Interviewer: The target is a bacterial restriction system protein containing an Mrr-like N-terminal domain: MMSYTRKYIEGKKYSQDDLIPVIVLILGVSGGRAHKKYVEEKVYDLFRNEFSKDLYHKKVANYNVPRWKHDIAWAKERAKQIHNYMKSAKESGRGTWELSSKGKEYFEQLLDELKKLKNDDRTIHSSRRSETVPLISDDRR

The starting design is a 77-residue minibinder: MLEELIKLLEEFAKEKGVDPKDPKEINALDFVEYVKEKLGVSKSSALVIAVLAMIAVYADKVDFDELKELFNKINKQ

Computed backbone of the complex, before any changes:
């Protein structure tokens, strides 16, 4: 049955797509490419207090990987397949995660969020932004 | 920018009574909420800012000169 999978989804404190910008940021500051193990270790290190909980260490049914690692792999595949932020394994090499040109553009757009540190009176012109916005709009200026 | 990110993390750590130089003591999800409230931004924006601040403090493998140039380019806009 899938009861554990549903309990995991309901119990974790982040959406599966929240890891997409995290992966892109790690790759971008690492020169645009890195071995997948490096990225997995850095994501784990960032979220250690949450990922250390037993909820995240139970293995996915029919797979021999813990939930936290499965979530990172899932986010990377969505970044590649849906958003085209990642090169294919054929292009970047087996075990290497690499930003496409679109992924590098997205990385730079994420860095634009830092402009909100400069002008706290103009941090946001809208009271709410969607959590599913991987692209920060320039029209907020 | 880099200095502002570092300062933001240091302020969070001071409020929590933890050492900002020890990544094991920093709860990233709590830091995201801190940034969201402090800056009045969306949760997605706060996630990006919080993650970049943690990378900036803990990423001794990052080329800081290249990162500073990238931040300066963004800052000129």
């Amino acid at each position: 049955m899938m009861s554990y999978t549903r309990k995991y989804i309901e119990g974790k404190k982040y959406s599966q797509d929240d890891l997409i910008p995290v992966i892109v940021l790690i790759l971008g500051v690492s020169g645009g490419r890195a071995h997948k193990k490096y990225v997995e270790e850095k994501v784990y290190d960032l979220f250690r207090n949450e990922f250390s909980k037993d909820l995240y260490h139970k293995k996915v049914a029919n797979y021999n990987v813990p939930r936290w690692k499965h979530d990172i792999a899932w986010a990377k595949e969505r970044a590649k397949q849906i958003h085209n932020y990642m090169k294919s394994a054929k292009e970047s090499g087996r075990g290497t995660w690499e930003l496409s040109s679109k992924g590098k553009e997205y990385f730079e757009q994420l860095l634009d969020e830092l402009k909100k540190l400069k002008n706290d009176d103009r941090t946001i012109h809208s009271s709410r932004r969607s959590e599913t916005v991987p692209l920060i709009s320039d029209d907020r200026r | 920018m880099l200095e502002e990110l570092i300062k933001l993390l240091e302020e969070f750590a001071k409020e929590k009574g933890v050492d900002p130089k020890d990544p094991k003591e920093i709860n990233a999800l709590d830091f995201v909420e801190y940034v969201k409230e402090k800056l009045g931004v969306s949760k997605s924006s706060a996630l990006v800012i919080a993650v970049l601040a943690m990378i900036a403090v803990y990423a001794d493998k990052v080329d800081f000169d290249e990162l500073k140039e990238l931040f300066n380019k963004i800052n000129k806009q």

Where do they meet?

Designer: The binder's third helix lies against the target's Val22, Leu25, Leu110 and Leu114. Its first helix reaches target Leu117, and its second starts beside target Phe47 and Glu50. These structures and every outcome are computed predictions, with nothing measured in a lab. The best design so far is the template for each candidate. Mutations are always in the binder, and the residues they touch are the target's.

Interviewer: Take asparagine 27 to serine with valine 62 to leucine. Asn27 rests on Asn49, and Val62 on Val29.

Designer: This is a better predicted binder and becomes the template. The pose shifts: Ser27 and the backbone of binder residues 28 and 29 hydrogen-bond to Glu50. Leu62 meets Lys42 and Asp45, with a backbone hydrogen bond to Lys42. Either mutation could be responsible.

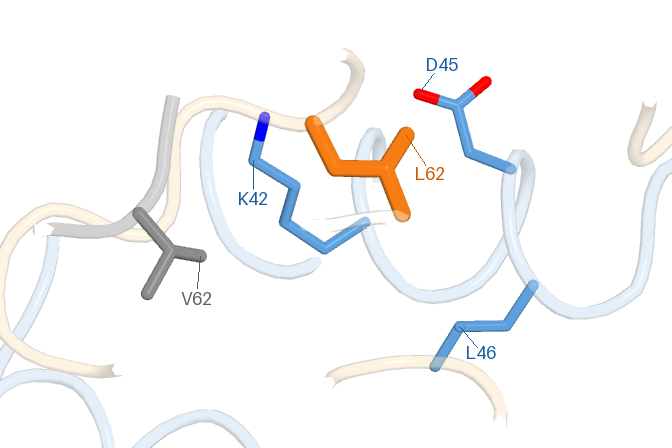
Valine 62 to leucine near target Lys42, Asp45 and Leu46, with the old side chain gray, the new one orange and target residues blue. Each close-up shows one of several predicted models, with close polar atoms joined by dashes; the text follows the consensus of the predictions, so the two can differ.

Interviewer: What about leucine 5 to aspartate, glutamate 33 to glycine and lysine 38 to arginine? Leu5 covers Leu114 and Leu117, Glu33 hydrogen-bonds to Tyr14, and Lys38 grazes His125.

Designer: The result is a far poorer predicted binder, with no reliable placement on the target. Charge against two leucines is probably costly, and glycine may weaken the binder's second helix.

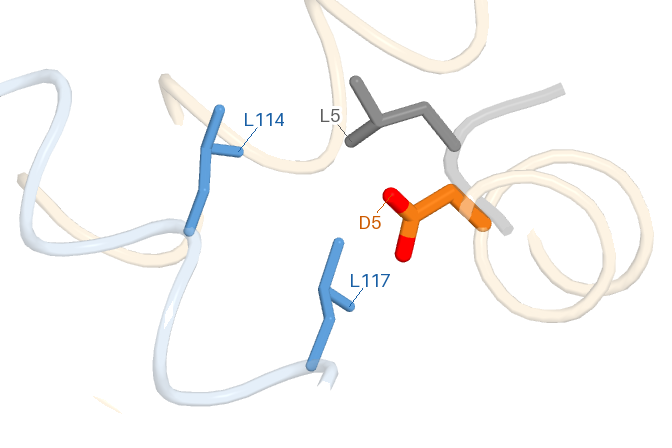
Leucine 5 to aspartate, overlaid on the earlier pose beside target Leu114 and Leu117.

Interviewer: Next are lysine 43 to arginine, aspartate 65 to lysine and leucine 67 to alanine. Lys43 touches Tyr14, pairs with Asp18 and bonds to the Lys13 backbone. Asp65 has no steady partner, and Leu67 touches Val29.

Designer: They make a far better predicted binder, so all three enter the template. Arg43 keeps both polar links, Lys65 stays free, Ala67 still touches Val29, and binder Phe64 gains Leu46. Arginine may bridge its partners more easily, or alanine may allow closer seating, but these small contact changes leave the size of the gain unexplained.

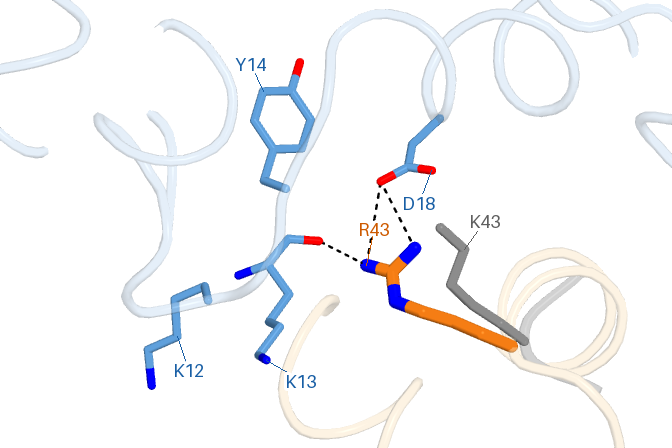
Lysine 43 to arginine beside target Lys13, Tyr14 and Asp18.

Interviewer: Consider glutamate 4 to alanine and leucine 62 to valine. Glu4 leans on Leu117, while Leu62 holds Lys42 and Asp45.

Designer: That gives a far poorer predicted binder. Both shorter residues only skim their partners, and the backbone bond to Lys42 disappears. Valine also occupied position 62 in the starting design, which suggests leucine's reach matters, though Ala4 may contribute.

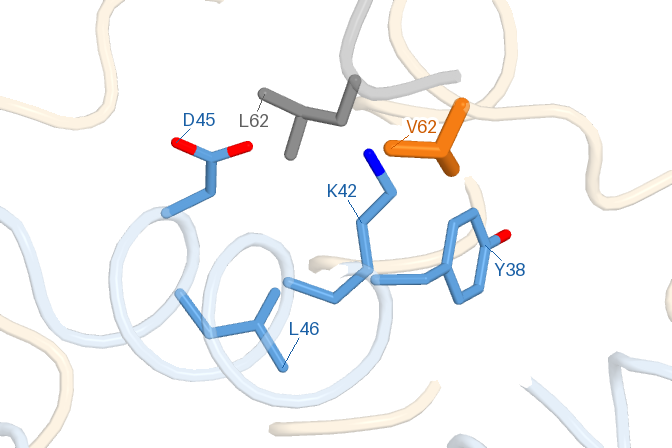
Leucine 62 to valine near target Tyr38, Lys42, Asp45 and Leu46.

Interviewer: And leucine 5 to lysine with leucine 52 to phenylalanine? Leu5 lies on Leu114 and Leu117, and Leu52 among Leu25, Leu111 and Leu114.

Designer: A far poorer predicted binder emerges. Phe52 adds Phe107 and Leu110, and Lys5 bonds to the target backbone, but binder residues 5 and 39 both leave Leu117. The extra contacts apparently cannot offset lost hydrophobic cover or possible crowding by the ring.

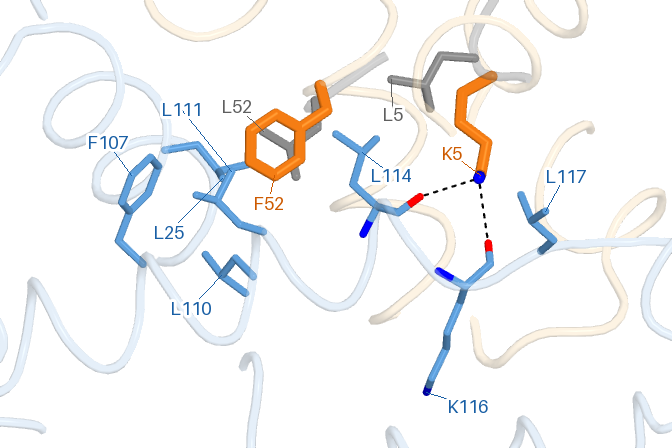
Leucine 52 to phenylalanine and leucine 5 to lysine, with target Leu25, Phe107, Leu111, Leu114 and Leu117.

Interviewer: How about arginine 43 to glutamate and methionine 54 to tyrosine? Arg43 links to Asp18 and the Lys13 backbone, and Met54 touches Leu46.

Designer: The candidate is a poorer predicted binder. Tyr54 keeps Leu46, although binder Ile55 and Phe64 lose it. Glu43 has no lasting contact, plausibly because an acid repels Asp18 and cannot donate a hydrogen bond to a backbone carbonyl.

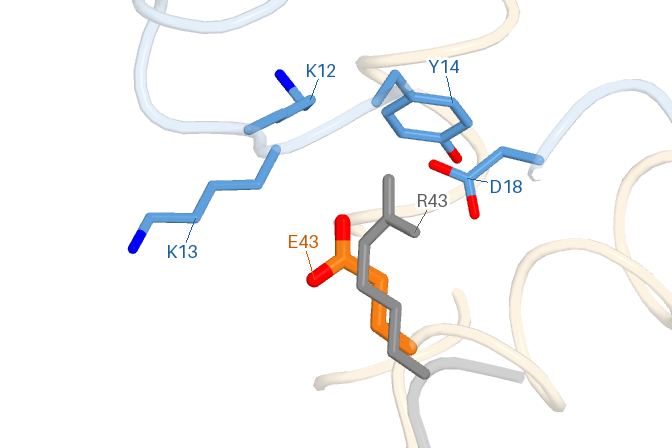
Arginine 43 to glutamate beside target Lys13, Tyr14 and Asp18.

Interviewer: Suppose we take valine 51 to tyrosine and leucine 52 to threonine. Both touch Leu25, and Leu52 also reaches Leu111 and Leu114.

Designer: You get a far poorer predicted binder, in a shifted pose. Tyr51 spreads from Asp18 to Phe47, Thr52 retains only Leu114, and binder residues 4 and 5 lose their leucine partners. A bulky ring beside an underfilled spot may tilt the binder.

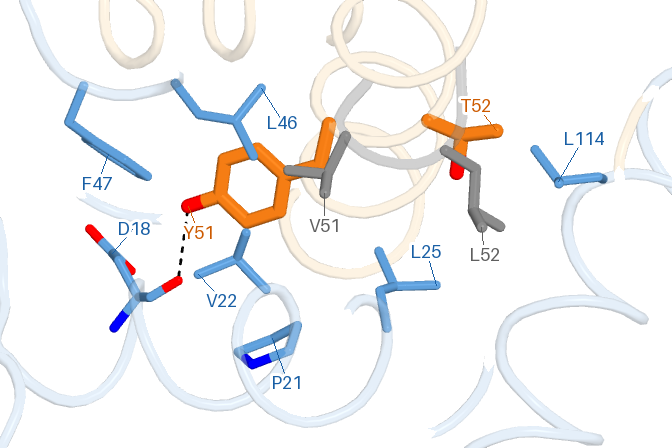
Valine 51 to tyrosine and leucine 52 to threonine, with target Asp18, Val22, Leu25, Phe47 and Leu114.

Interviewer: Then leucine 52 to histidine and aspartate 63 to asparagine? Leu52 sits among those three leucines, and the Asp63 backbone bonds to Tyr38.

Designer: This pair yields a poorer predicted binder. His52 loses Leu25, and Asn63 only brushes Tyr38 and Lys42. A polar ring probably suits that greasy patch less well than leucine.

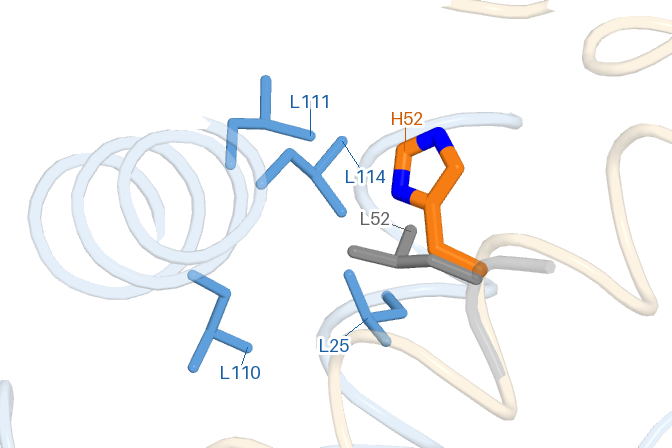
Leucine 52 to histidine among target Leu25, Leu110, Leu111 and Leu114.

Interviewer: What of valine 41 to phenylalanine and leucine 62 to phenylalanine? Val41 grazes Lys116, and Leu62 holds Lys42 and Asp45.

Designer: Together they make a poorer predicted binder. Phe41 lies on Lys116 and Asp120, and Phe62 adds Leu46, but binder residues 4, 5 and 39 all lose Leu117. The added bulk may pry that edge away.

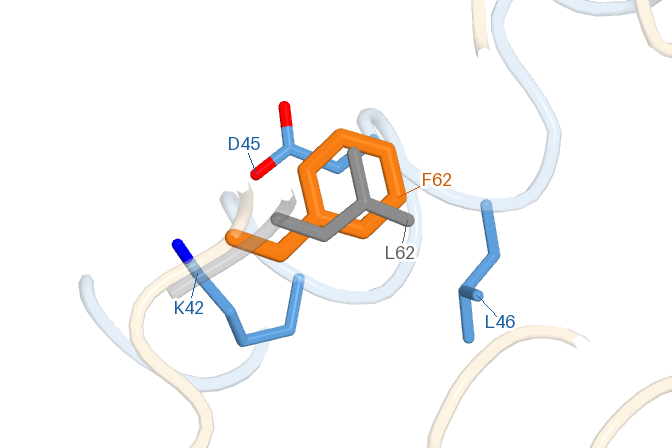
Leucine 62 to phenylalanine near target Lys42, Asp45 and Leu46.

Interviewer: Now valine 48 to isoleucine and isoleucine 74 to threonine. Val48 meets Leu110, Glu113 and Leu135, and Ile74 meets Leu111.

Designer: It is a poorer predicted binder than the template. Ile48 trades Leu135 for Pro21 and Leu25, while Thr74 loses touch with the target. Uncovering Leu111 is a plausible cost, though Ile48 could also fit less well.

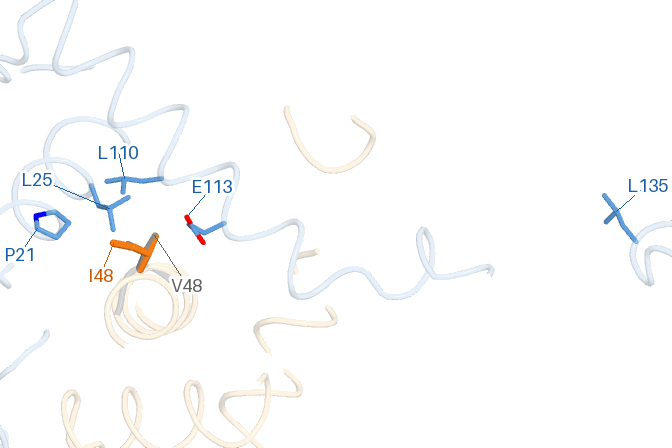
Valine 48 to isoleucine with target Pro21, Leu25, Leu110, Glu113 and Leu135.

Interviewer: Take lysine 24 to glutamate, isoleucine 26 to serine and leucine 29 to arginine. Lys24 touches Arg48, Ile26 skims Asn49, and Leu29 meets Tyr14, Phe47 and Glu50.

Designer: Here we have a far poorer predicted binder, with no trustworthy pose to inspect. Serine might loosen the binder's loop by removing a hydrophobic side chain, or arginine might crowd its surroundings, but neither is isolated.

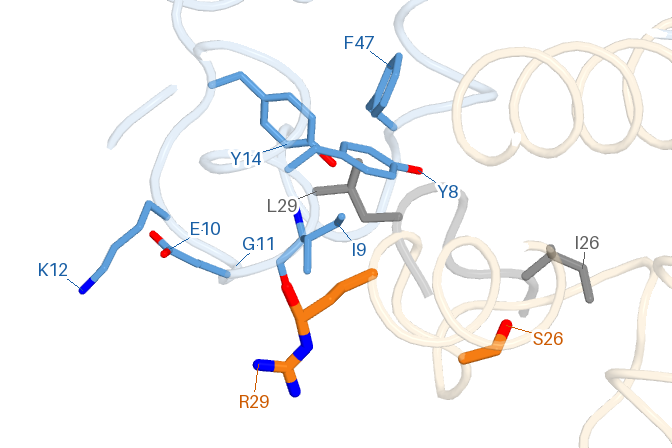
Leucine 29 to arginine and isoleucine 26 to serine, with target Lys12, Tyr14 and Phe47.

Interviewer: And glutamate 4 to glutamine with glutamate 66 to glutamine? Glu4 touches Leu117, while Glu66 touches Ser30 and bonds to the Gly31 backbone.

Designer: That is an essentially equal predicted binder, so the template stays. Both glutamines keep the packing, although the Gly31 bond goes. Neither negative charge appears necessary.

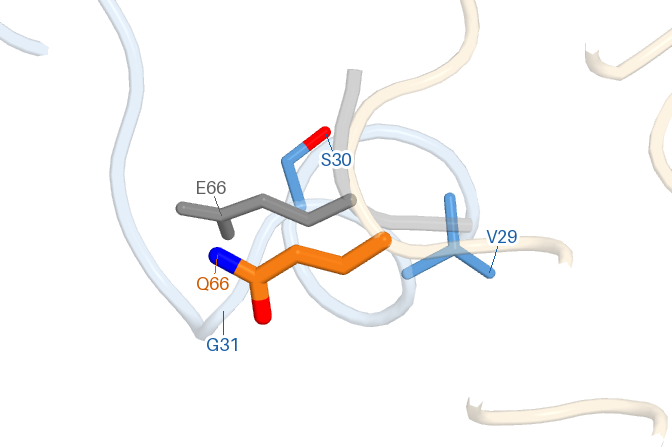
Glutamate 66 to glutamine beside target Val29, Ser30 and Gly31.

Interviewer: What happens with leucine 47 to serine, leucine 52 to phenylalanine and phenylalanine 64 to tyrosine? Leu47 touches Asp18, Leu52 its three leucines, and Phe64 Lys42 and Leu46.

Designer: The trio is a far poorer predicted binder, and its position is uncertain. Both candidates carrying Phe52 fall sharply, which hints at crowding, although each carries other mutations.

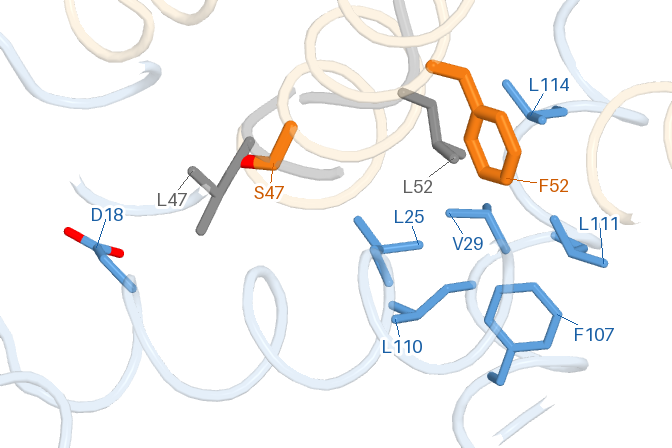
Leucine 52 to phenylalanine and leucine 47 to serine, with target Asp18, Leu25, Leu111 and Leu114.

Interviewer: Consider glutamate 4 to glutamine, leucine 29 to glutamine and aspartate 63 to asparagine. The originals touch Leu117, the Tyr14, Phe47 and Glu50 group, and Tyr38, respectively.

Designer: It comes out as neither a better nor a poorer predicted binder. Gln4 keeps Leu117, Gln29 loses Phe47, and the backbone bonds to Glu50 and Tyr38 survive. Asn63 being tolerated here points toward His52 as the earlier problem.

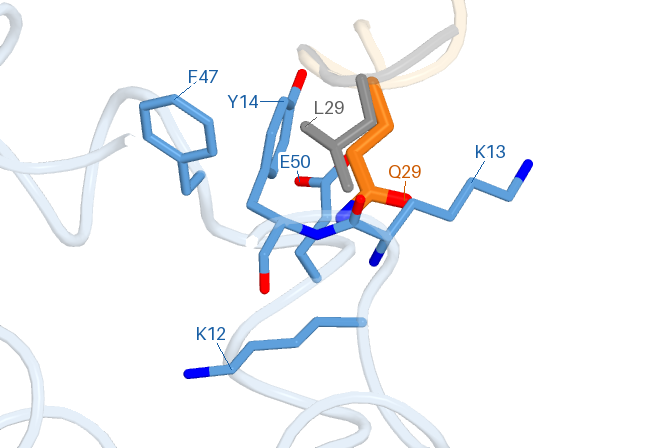
Leucine 29 to glutamine near target Tyr14, Phe47 and Glu50.

Interviewer: Next, glutamate 25 to alanine, alanine 28 to glycine and isoleucine 55 to proline. Glu25 grazes Asn49, Ala28 touches Phe47 and bonds to Glu50, and Ile55 touches Leu46.

Designer: These produce a far poorer predicted binder, and the pose moves. Ala25 still grazes Asn49, Gly28 switches to the Leu46 backbone, and Pro55 makes no steady contact. Proline probably distorts the binder's third helix, and glycine may loosen its second.

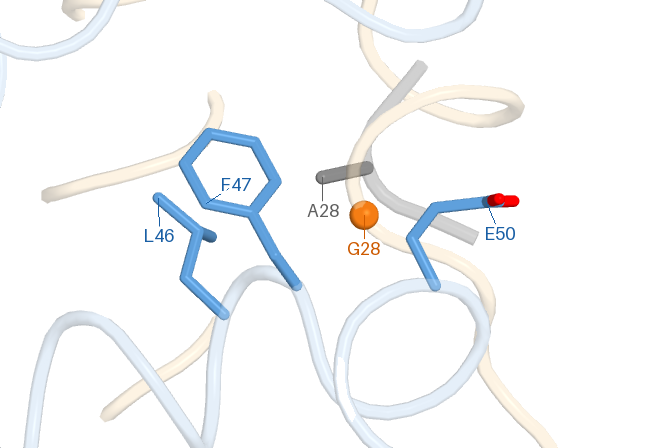
Alanine 28 to glycine beside target Leu46, Phe47 and Glu50.

Interviewer: How about glutamate 4 to threonine, leucine 29 to isoleucine and leucine 52 to isoleucine? Glu4 touches Leu117, Leu29 meets Tyr14, Phe47 and Glu50, and Leu52 its leucines.

Designer: This is a comparable predicted binder, and is not carried forward. Thr4 keeps Leu117, Ile29 exchanges Phe47 for Lys12, and Ile52 retains all three leucines. Matching leucine's size and hydrophobic character seems sufficient at 52.

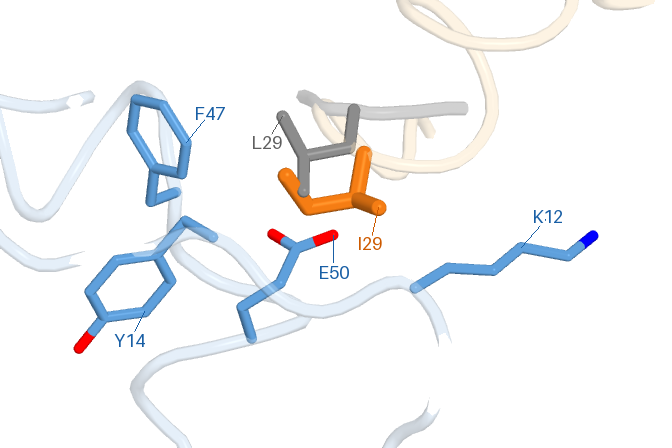
Leucine 29 to isoleucine near target Lys12, Tyr14, Phe47 and Glu50.

Interviewer: Then glutamate 4 to aspartate, alanine 28 to glutamate and aspartate 63 to asparagine? Glu4 touches Leu117, Ala28 meets Phe47 and Glu50, and Asp63 bonds to Tyr38.

Designer: The outcome is a far poorer predicted binder. Asp4 leaves Leu117, and Asn63 loses its bond. Glu28 bonds to the target backbone from Arg48 to Glu50, but binder Lys24 and Ser27 lose their contacts there. A long acid probably disrupts a spot where alanine fits closely.

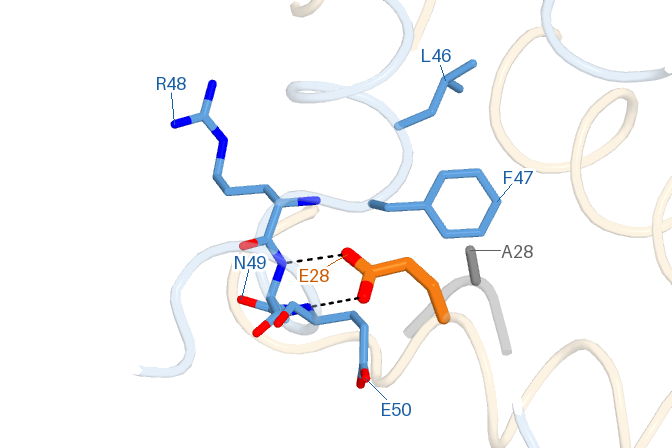
Alanine 28 to glutamate with target Leu46, Phe47, Arg48, Asn49 and Glu50.

Interviewer: What about leucine 29 to lysine and leucine 39 to valine? Leu29 meets Tyr14, Phe47 and Glu50, and Leu39 touches Leu117.

Designer: The candidate is about as good a predicted binder as the template, which stands. Val39 keeps Leu117, and Lys29 keeps only Glu50, backbone bond included. That bond may matter more than the side chain, and positive charge alone seems unlikely to explain the Arg29 candidate.

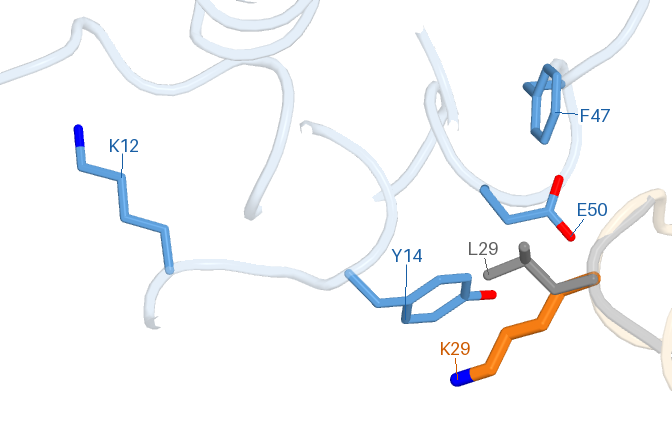
Leucine 29 to lysine near target Lys12, Tyr14, Phe47 and Glu50.

Interviewer: And serine 27 to lysine, serine 45 to arginine and glutamate 66 to asparagine? Ser27 bonds to Glu50, Ser45 to Glu113 and Lys116, and Glu66 to the Gly31 backbone.

Designer: They leave it a similar predicted binder. Arg45 forms a salt bridge with Glu113, and Asn66 bonds to the Ser30 backbone. However, Lys27 loses Glu50 and nears target Lys53, and binder Arg43 loses its bridge to Asp18. Gains and losses may cancel.

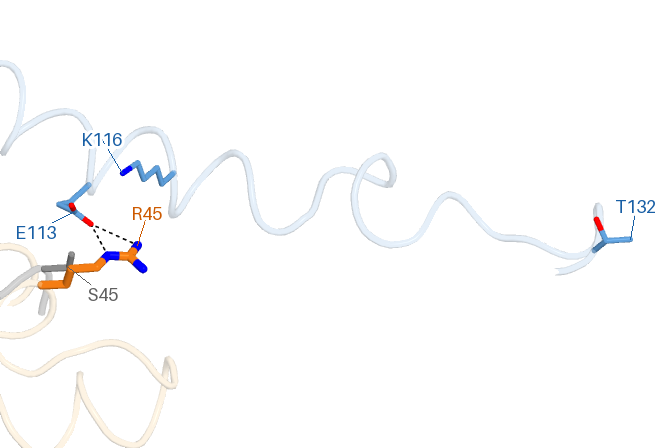
Serine 45 to arginine with target Glu113, Lys116 and Thr132.

Interviewer: Which design leads overall?

Designer: The template carrying Ser27, Arg43, Leu62, Lys65 and Ala67, a far better predicted binder than the start, with a confidently modelled interface: MLEELIKLLEEFAKEKGVDPKDPKEISALDFVEYVKEKLGVSRSSALVIAVLAMIAVYADKLDFKEAKELFNKINKQ

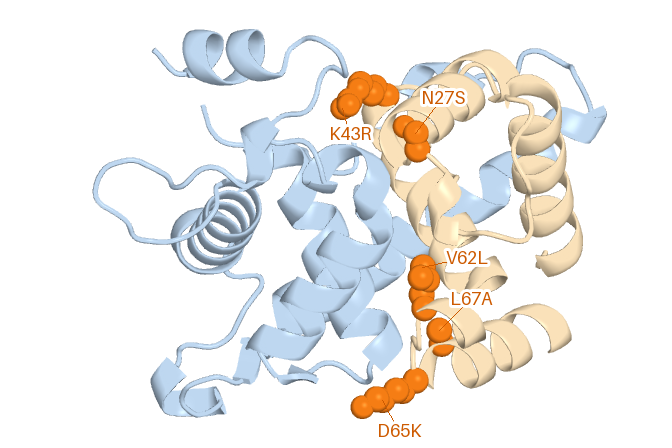
The final complex, with the target pale blue, the binder pale orange and side chains that differ from the start as orange spheres.

Interviewer: So what does this target want?

Designer: Since the mutations come in groups, each preference is an inference. The predictions favor moderately sized hydrophobic residues over the target's leucines: leucine or isoleucine at binder position 52, valine at 48 and 51, and leucine at 5 and isoleucine at 74 to cover Leu117 and Leu111. Around that core, they favor arginine at 43 facing Asp18, leucine at 62 beside Lys42 and Asp45, and alanine at 28, with the backbone of 28 and 29 bonding to Glu50. Binder positions 4, 29 and 66 accept several side chains.

They disfavor charge at 5, an acid at 28 or 43, aromatic or polar residues at 51 and 52, and proline in the third helix. Bulky residues that add contacts while neighbors lose theirs repeatedly accompany weaker predicted binding.